Redesigning a 65-residue minibinder, one round of swaps at a time

The target is the hydrogenase maturation protease from Clostridium celatum.

Target sequence: MIKIFGIGNVLLSDDGIGVRIVEHLRDKLMDLNDYYKQYDEEIAVIIGENDYLYCLNNIKEDDYIIIIDATCFMIKPATVTIRNLKECDEFIEGDFIGELSTHEESFLNSVRREKNNIDGWLIGIEVSKIDYSLQLSKELSKKFNFISYSVFNKIIEIINRKLSEIGVSIK

Starting binder sequence: SKIKIFKNKNGKLVTQIDEDDGSQVFIIQDDEPIFILYNPDDKMYRKYDADGDYLASSSDLDDLL

Every structure and every outcome described here was computed, and none of it was measured in an assay.

The first design combined three swaps in the binder: Ser1→Ala, Ile3→His and Glu19→Leu. Ser1, in the loop at the start of the chain, hydrogen-bonded to the target's Asp31 through both its backbone and its side chain. Ile3, on the first strand, lay against the target's Asp31, Leu32 and Phe152. Glu19, on the second strand, formed a salt bridge with the target's Lys28. The triple variant's predicted affinity for the target decreased by a large margin, so the starting binder remained the best design so far. The model could not place the variant reliably, so there were no new contacts to read. Losing a greasy side chain at 3 and a negative charge at 19 may both have hurt, but the three effects cannot be separated.

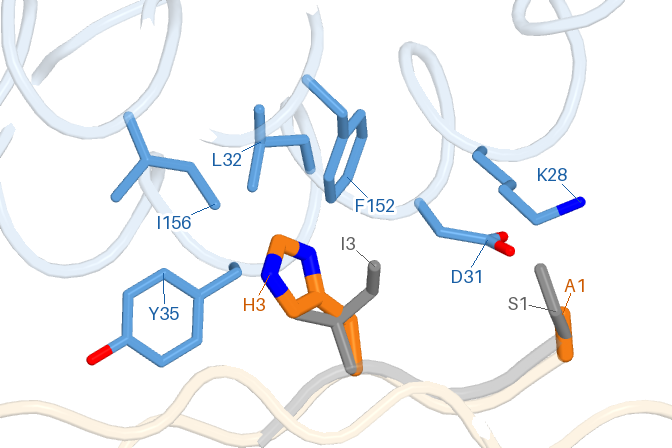
Ser1→Ala and Ile3→His, with the old side chains in gray, the new ones in orange and target residues including Asp31, Leu32 and Phe152 in blue, the variant laid onto the earlier design's pose. Each close-up shows one of several predicted models, with close polar atoms joined by dashes; the text follows the consensus of the predictions, so the two can differ.

The second design also carried three swaps: Ser1→Thr, Ile5→Val and Phe35→Lys. Ser1 still had its hydrogen bonds to the target's Asp31. Ile5, on the first strand, sat against the target's Tyr35 and Ile156, and Phe35, on the fourth strand, covered the target's Phe146, Tyr149 and Ser150. This variant looked like a much worse binder than the best design so far, according to the predictions, and it was set aside. Again no dependable pose came out. A plausible contributor is Phe35→Lys, which put a charged chain where an aromatic ring had met two other rings, though the other two swaps may share the blame.

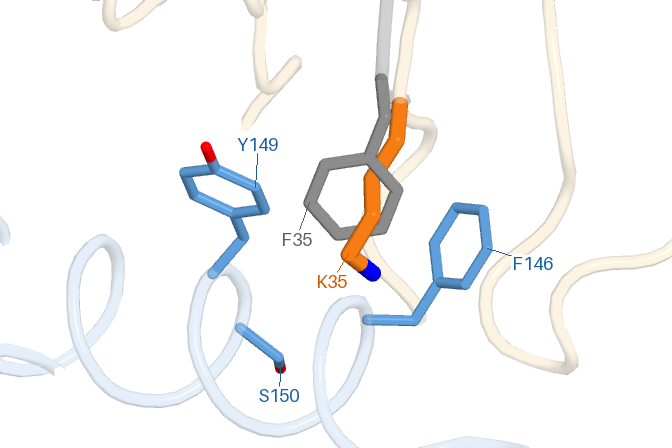
Phe35→Lys, shown with the target's Phe146, Tyr149 and Ser150.

The third design made a single swap, Gly52→Leu. Gly52 sat in a loop near the end of the binder and made only slight contact with the target's Phe146. Introduced into this binder, the swap was predicted to be a setback for binding, and the starting binder stayed in place. The variant had no reliable pose. Glycine has no side chain, so one inference is that the loop had little room for leucine's bulk, or needed glycine's flexibility.

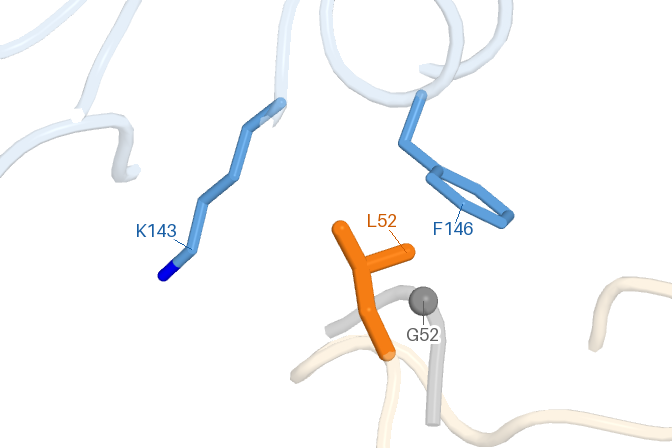
Gly52→Leu, shown with the target's Lys143 and Phe146.

The fourth design joined Ser1→Ala, Ile5→Val and Gln29→Glu. Ser1 and Ile5 had the contacts already described. Gln29, in the loop after the third strand, hydrogen-bonded to the target's Asn153 and lay against its Glu157. In our computational screen, the combination was predicted to weaken binding, and it was not kept. Its pose was too uncertain to interpret. One likely strain is that Gln29→Glu brought a negative charge close to the target's own Glu157, but nothing here isolates that swap from the other two.

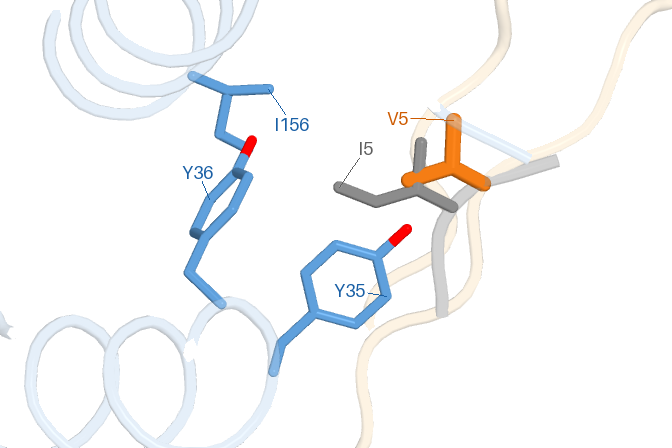
Ile5→Val, shown with the target's Tyr35, Tyr36 and Ile156.

The fifth design brought together Ile5→Thr, Leu13→Lys and Val25→Arg. Ile5 rested on the target's Tyr35 and Ile156, Leu13 on the second strand just reached the target's Asn160, and Val25 on the third strand lay against the target's Tyr149. The variant's predicted affinity for the target decreased sharply, and the starting binder was still the best design so far. No trustworthy placement emerged. All three swaps replaced a greasy side chain with a polar or charged one, which probably weakened a largely nonpolar surface, though the share of each is unknown.

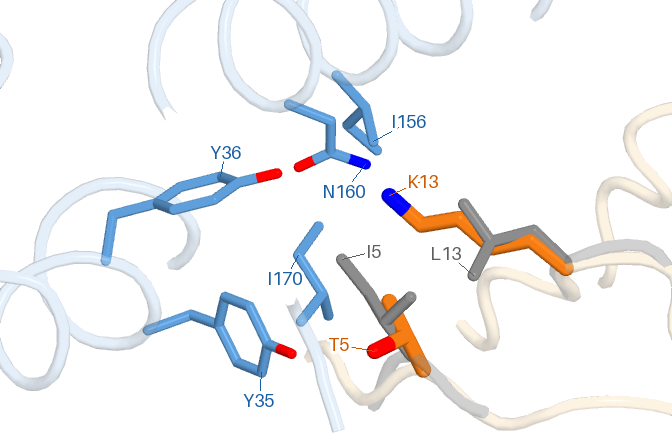
Ile5→Thr and Leu13→Lys, shown near the target's Tyr35, Tyr36, Ile156, Asn160 and Ile170, the variant laid onto the earlier design's pose.

The sixth design tested one swap at a familiar position, Ile5→Met. The isoleucine touched the target's Tyr35 and Ile156. This variant looked like a far better binder than the best design so far, by prediction, and Met5 was carried forward. The new side chain kept both of those contacts and added the target's Tyr36, while the binder's Ile3 gained contact with Tyr35. Methionine is longer and more flexible than isoleucine yet still nonpolar, which probably let it cover more of this surface.

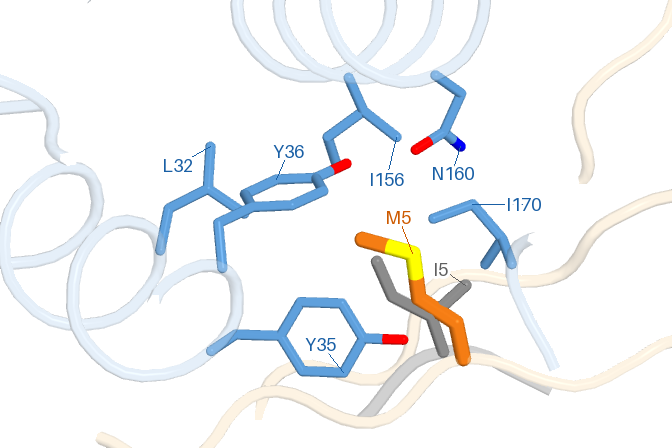
Ile5→Met, shown with target residues including Tyr35, Tyr36 and Ile156.

The seventh design, built on the Met5 binder, made the swap Leu13→Val. Leu13 touched the target's Ile156 and Asn160 only lightly. Introduced into this binder, the swap was predicted to be a large setback for binding, and Leu13 was retained. Val13 had no steady contact with the target, and the binder's Ile3 lost its contact with Tyr35. Valine is shorter than leucine, so it probably could not reach as far, though such light contacts seem a thin explanation for so large a drop.

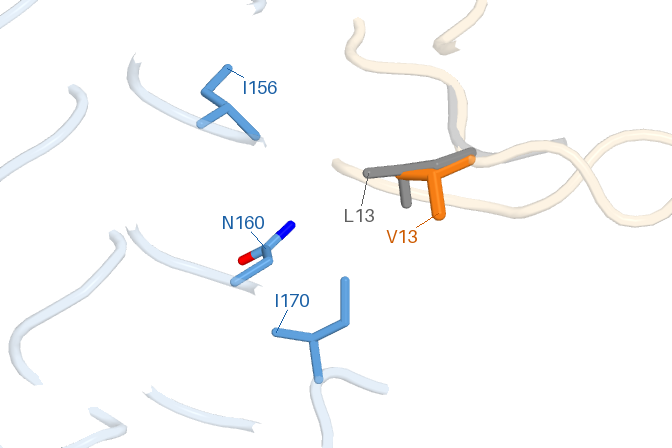
Leu13→Val, shown with the target's Ile156, Asn160 and Ile170.

The eighth design made the swap Tyr54→Phe, which removes only a hydroxyl group. Tyr54 sat in a loop near the end of the binder and had no steady contact with the target. In our computational screen, the swap was predicted to weaken binding, and Tyr54 stayed. Phe54 had no steady contact either, so the interface does not explain the result. The hydroxyl may have mattered within the binder itself, but that is a guess.

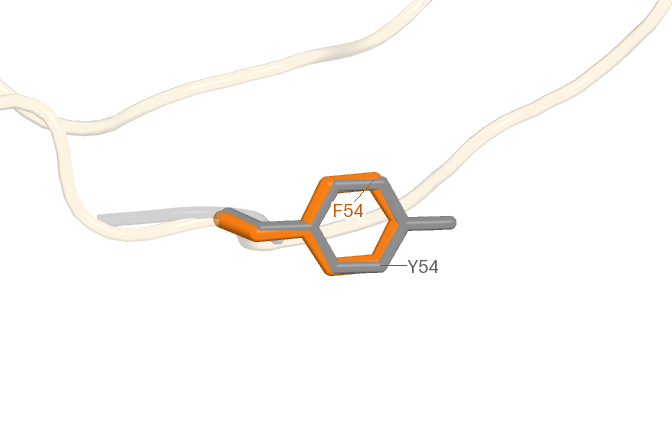
Tyr54→Phe, with no target residue close enough to be drawn.

The ninth design returned to the first strand with Met5→Gln. Met5 was covering the target's Tyr35, Tyr36 and Ile156. The variant's predicted affinity for the target decreased greatly, and Met5 was kept. Gln5 hydrogen-bonded to Tyr35 and still lay against it, but its contacts with Tyr36 and Ile156 were gone. Elsewhere in the binder, Ile3 lost Tyr35 and Ile17 lost the target's Lys28. Glutamine is close to methionine in length but polar, so the new hydrogen bond probably did not repay the lost nonpolar contact.

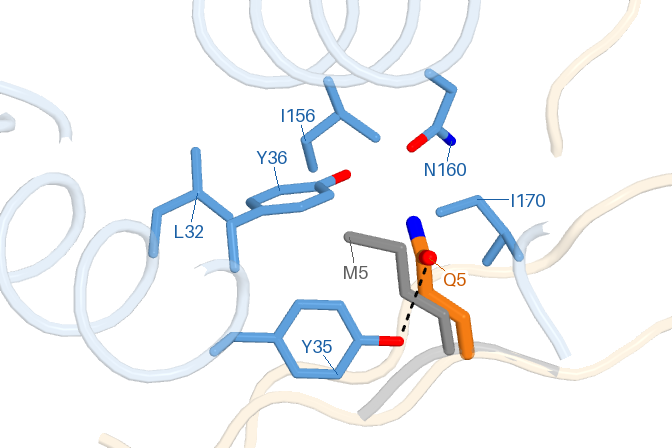
Met5→Gln, shown with target residues including Tyr35, Tyr36 and Ile156.

The tenth design made the swap Phe35→Tyr, which adds one hydroxyl to the ring. Phe35 lay against the target's Phe146, Tyr149 and Ser150. This variant looked like a much worse binder than the best design so far, according to the predictions, and Phe35 was retained. Tyr35 of the binder kept Phe146 and Tyr149 but lost Ser150. The likely reason is that the added polar group was poorly accommodated in a snug, mostly aromatic site.

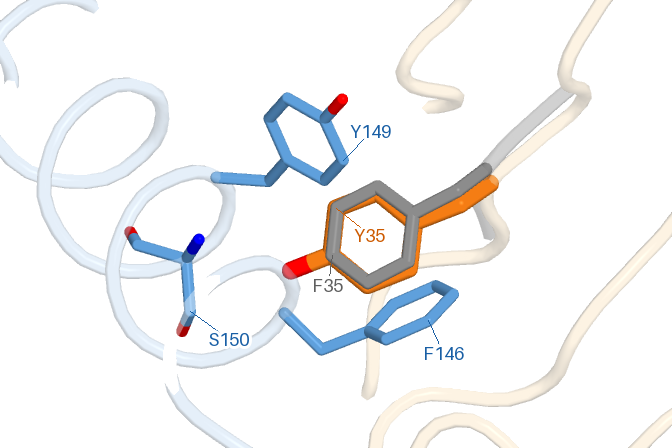
Phe35→Tyr, shown with the target's Phe146, Tyr149 and Ser150.

The eleventh design made the swap Ser1→Phe. In the Met5 binder, Ser1 had only a light touch on the target's Asp31, without the hydrogen bonds seen at the start. Introduced into this binder, the swap was predicted to be a large setback for binding, and Ser1 stayed. Phe1 touched Asp31 just as lightly, and the binder's Ile3 lost Tyr35. Those small changes do not account for the size of the drop, although a large greasy ring beside an acidic residue is an unpromising match.

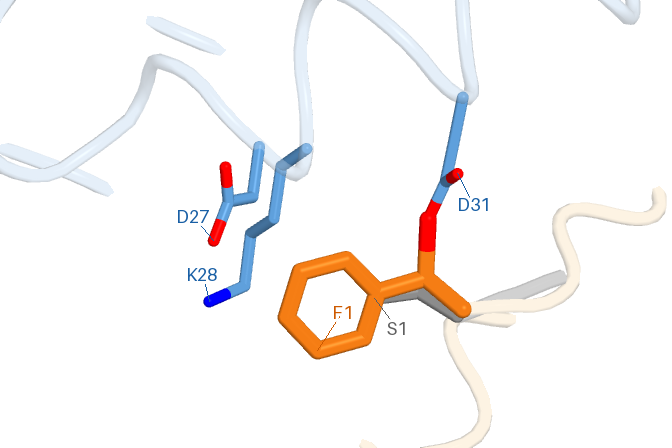
Ser1→Phe, shown with the target's Asp27, Lys28 and Asp31.

The twelfth design made the swap Leu13→Ile, which keeps the number of carbons and changes only the branching. Leu13 brushed the target's Ile156 and Asn160. In our computational screen, the swap was predicted to weaken binding strongly, and Leu13 was kept. Ile13 still brushed Asn160 but not Ile156, and the binder's Ile3 again lost Tyr35. Since size and greasiness hardly changed, the shape of leucine itself was probably what counted here.

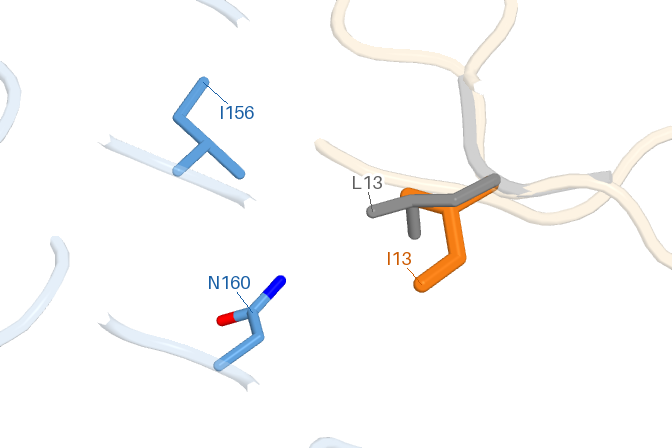
Leu13→Ile, shown with the target's Ile156 and Asn160.

The thirteenth design made the swap Ile17→Pro in the middle of the second strand. Ile17 lay against the target's Lys28 and Phe152. The variant's predicted affinity for the target decreased by a wide margin, and Ile17 remained. No reliable pose was obtained. Proline has no backbone NH to give to strand pairing and its ring restricts the chain, so the swap probably disturbed the strand as well as removing a greasy contact.

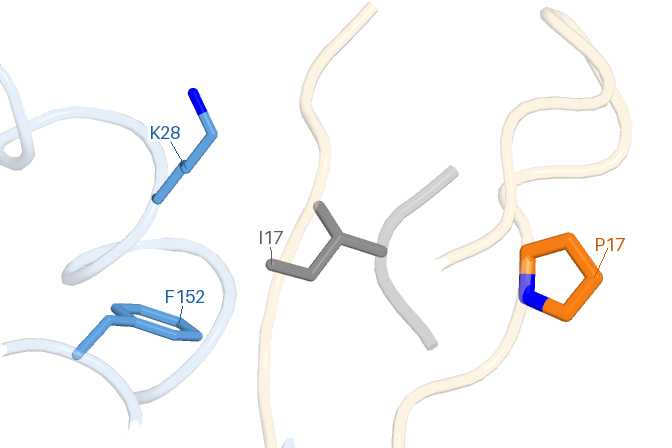
Ile17→Pro, shown with the target's Lys28 and Phe152, the variant laid onto the earlier design's pose.

The fourteenth design combined Glu19→Tyr, Asp53→Glu and Asp60→Asn. Glu19 held its salt bridge with the target's Lys28, while Asp53 and Asp60, both in loops, had no steady contact with the target. This variant looked like a better binder than the best design so far, by prediction, and all three swaps were carried forward. Tyr19 lay against Lys28 in place of the salt bridge, and the backbone of the binder's Asp18 gained a hydrogen bond to the same lysine. Glu53 and Asn60 still touched nothing steadily. An aromatic ring can pack well on a lysine, which may have helped, but the three swaps were never tested apart.

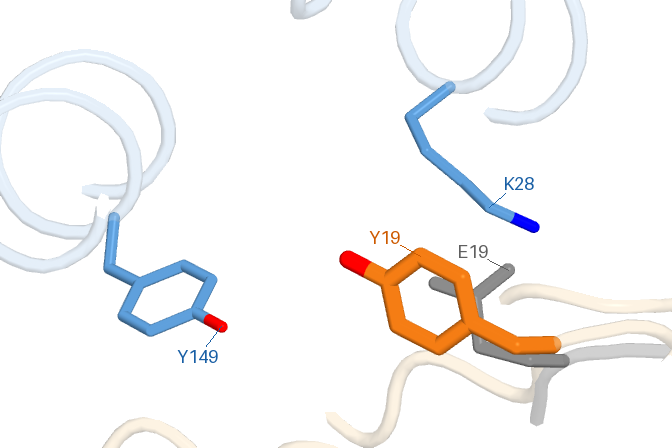
Glu19→Tyr, shown with the target's Lys28 and Tyr149.

The fifteenth design made the swap Ile3→Trp. Ile3 now sat against the target's Asp31, Leu32, Tyr35 and Phe152. Introduced into this binder, the swap was predicted to be a large setback for binding, and Ile3 was kept. The model gave no dependable pose. Tryptophan is greasy but far bulkier than isoleucine, and it probably did not fit among so many close neighbors.

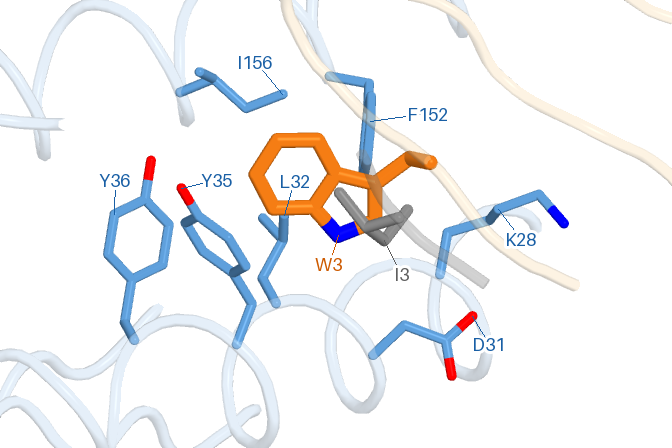
Ile3→Trp, shown with target residues including Asp31, Leu32, Tyr35 and Phe152.

The sixteenth design made the swap Tyr48→Phe on the fifth strand. Tyr48 lay against the target's Phe146. In our computational screen, the swap was predicted to leave binding unchanged, and since it was no improvement, Tyr48 stayed. Phe48 kept the same contact with Phe146, which suggests that the ring did the work and the hydroxyl added little.

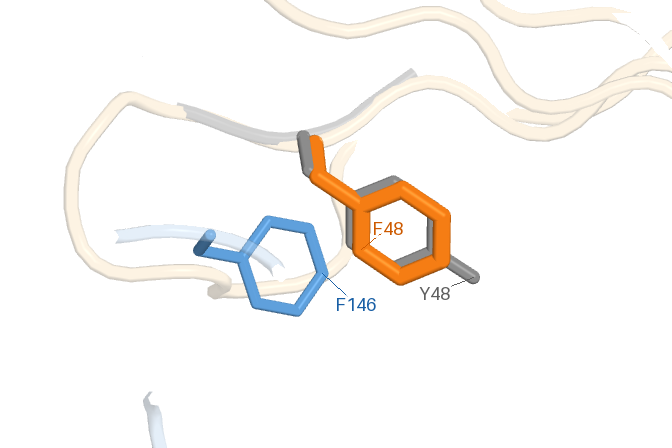
Tyr48→Phe, shown with the target's Phe146.

The seventeenth design made the swap Ile27→Leu on the third strand. Ile27 lay against the target's Tyr149 and Asn153. The variant's predicted affinity for the target was maintained, and Ile27 was retained. Leu27 kept both contacts and added Phe152, while the binder's Gln29 shifted its hydrogen bond from the side chain of Asn153 to that residue's backbone. The two side chains are equally greasy and similar in size, which probably explains the tie.

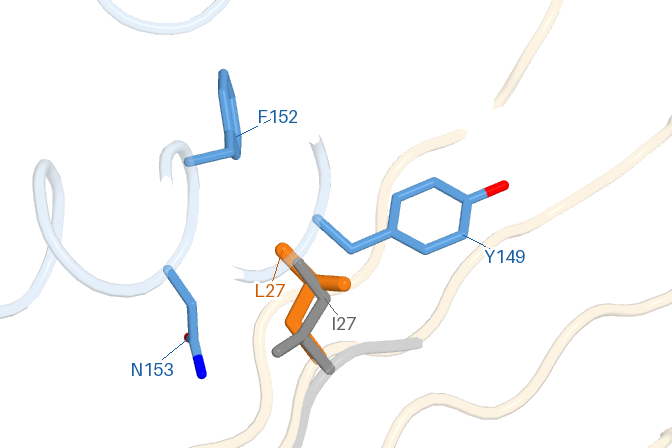
Ile27→Leu, shown with the target's Tyr149, Phe152 and Asn153.

The eighteenth design made the swap Leu37→Glu on the fourth strand. Leu37 lay against the target's Tyr149. This variant looked like a better binder than the best design so far, according to the predictions, and Glu37 was carried forward. Glu37 kept its contact with Tyr149 and added a hydrogen bond to it. A tyrosine offers both a ring and a polar hydroxyl, so a side chain that could use both was probably the better match.

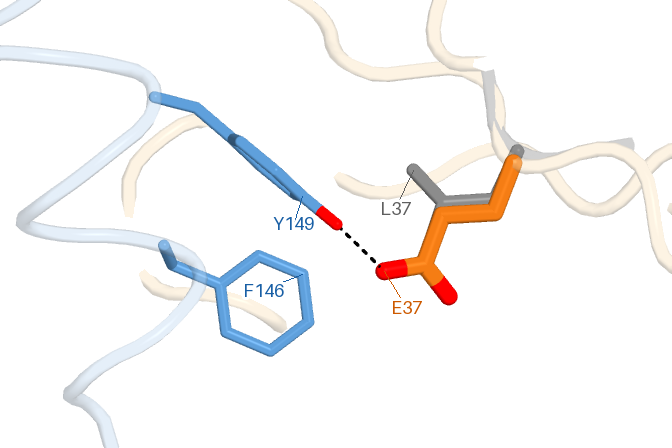
Leu37→Glu, shown with the target's Phe146 and Tyr149.

That was the last trial, and its variant was the best overall, predicted to bind far better than the starting binder. It carried Met5, Tyr19, Glu37, Glu53 and Asn60.

Final binder sequence: SKIKMFKNKNGKLVTQIDYDDGSQVFIIQDDEPIFIEYNPDDKMYRKYDADGEYLASSSNLDDLL

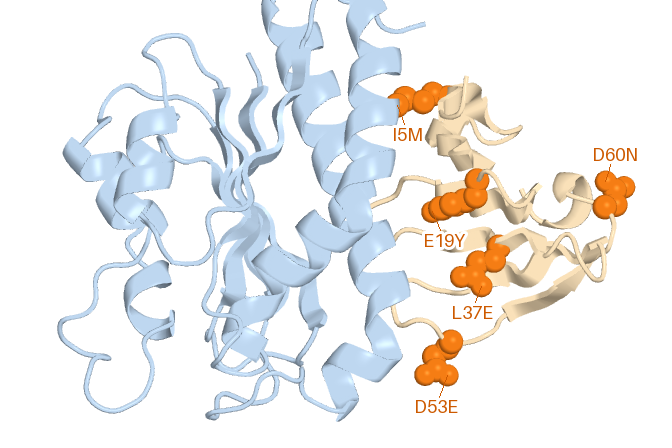
The whole final complex, with the target in pale blue, the binder in pale orange and the side chains that differ from the start as orange spheres.

Taken together, the predictions favor a binder that lays a greasy, closely fitted face on this target. Positions 3, 5 and 17 carry one side of it, against the target's Leu32, Tyr35, Tyr36, Phe152 and Ile156. They favor isoleucine at 3, where tryptophan fared badly, and long, flexible methionine at 5, where glutamine did. Ile17 is best left alone, and proline avoided there. Position 13 favors leucine over even its closest relatives, for reasons the contacts only partly show.

On the other side, the target's Phe146 and Tyr149 favor a plain phenylalanine at 35, without a hydroxyl. Position 48 accepts either tyrosine or phenylalanine, and position 27 either isoleucine or leucine.

Polar groups are favored where they have a partner. Glu37 pairs with Tyr149, and Tyr19 suits Lys28, though its benefit was never separated from that of the swaps at 53 and 60. Gln29 with Asn153, and Asp51 in its salt bridge with Lys76, are worth keeping, although neither was tested alone. The predictions advise against a bulky ring at 1, leucine at 52 and the loss of the hydroxyl at 54. Polar or charged swaps at 3, 13, 25 and 35 also look risky, but they appeared only in losing combinations, so that warning is a tentative one.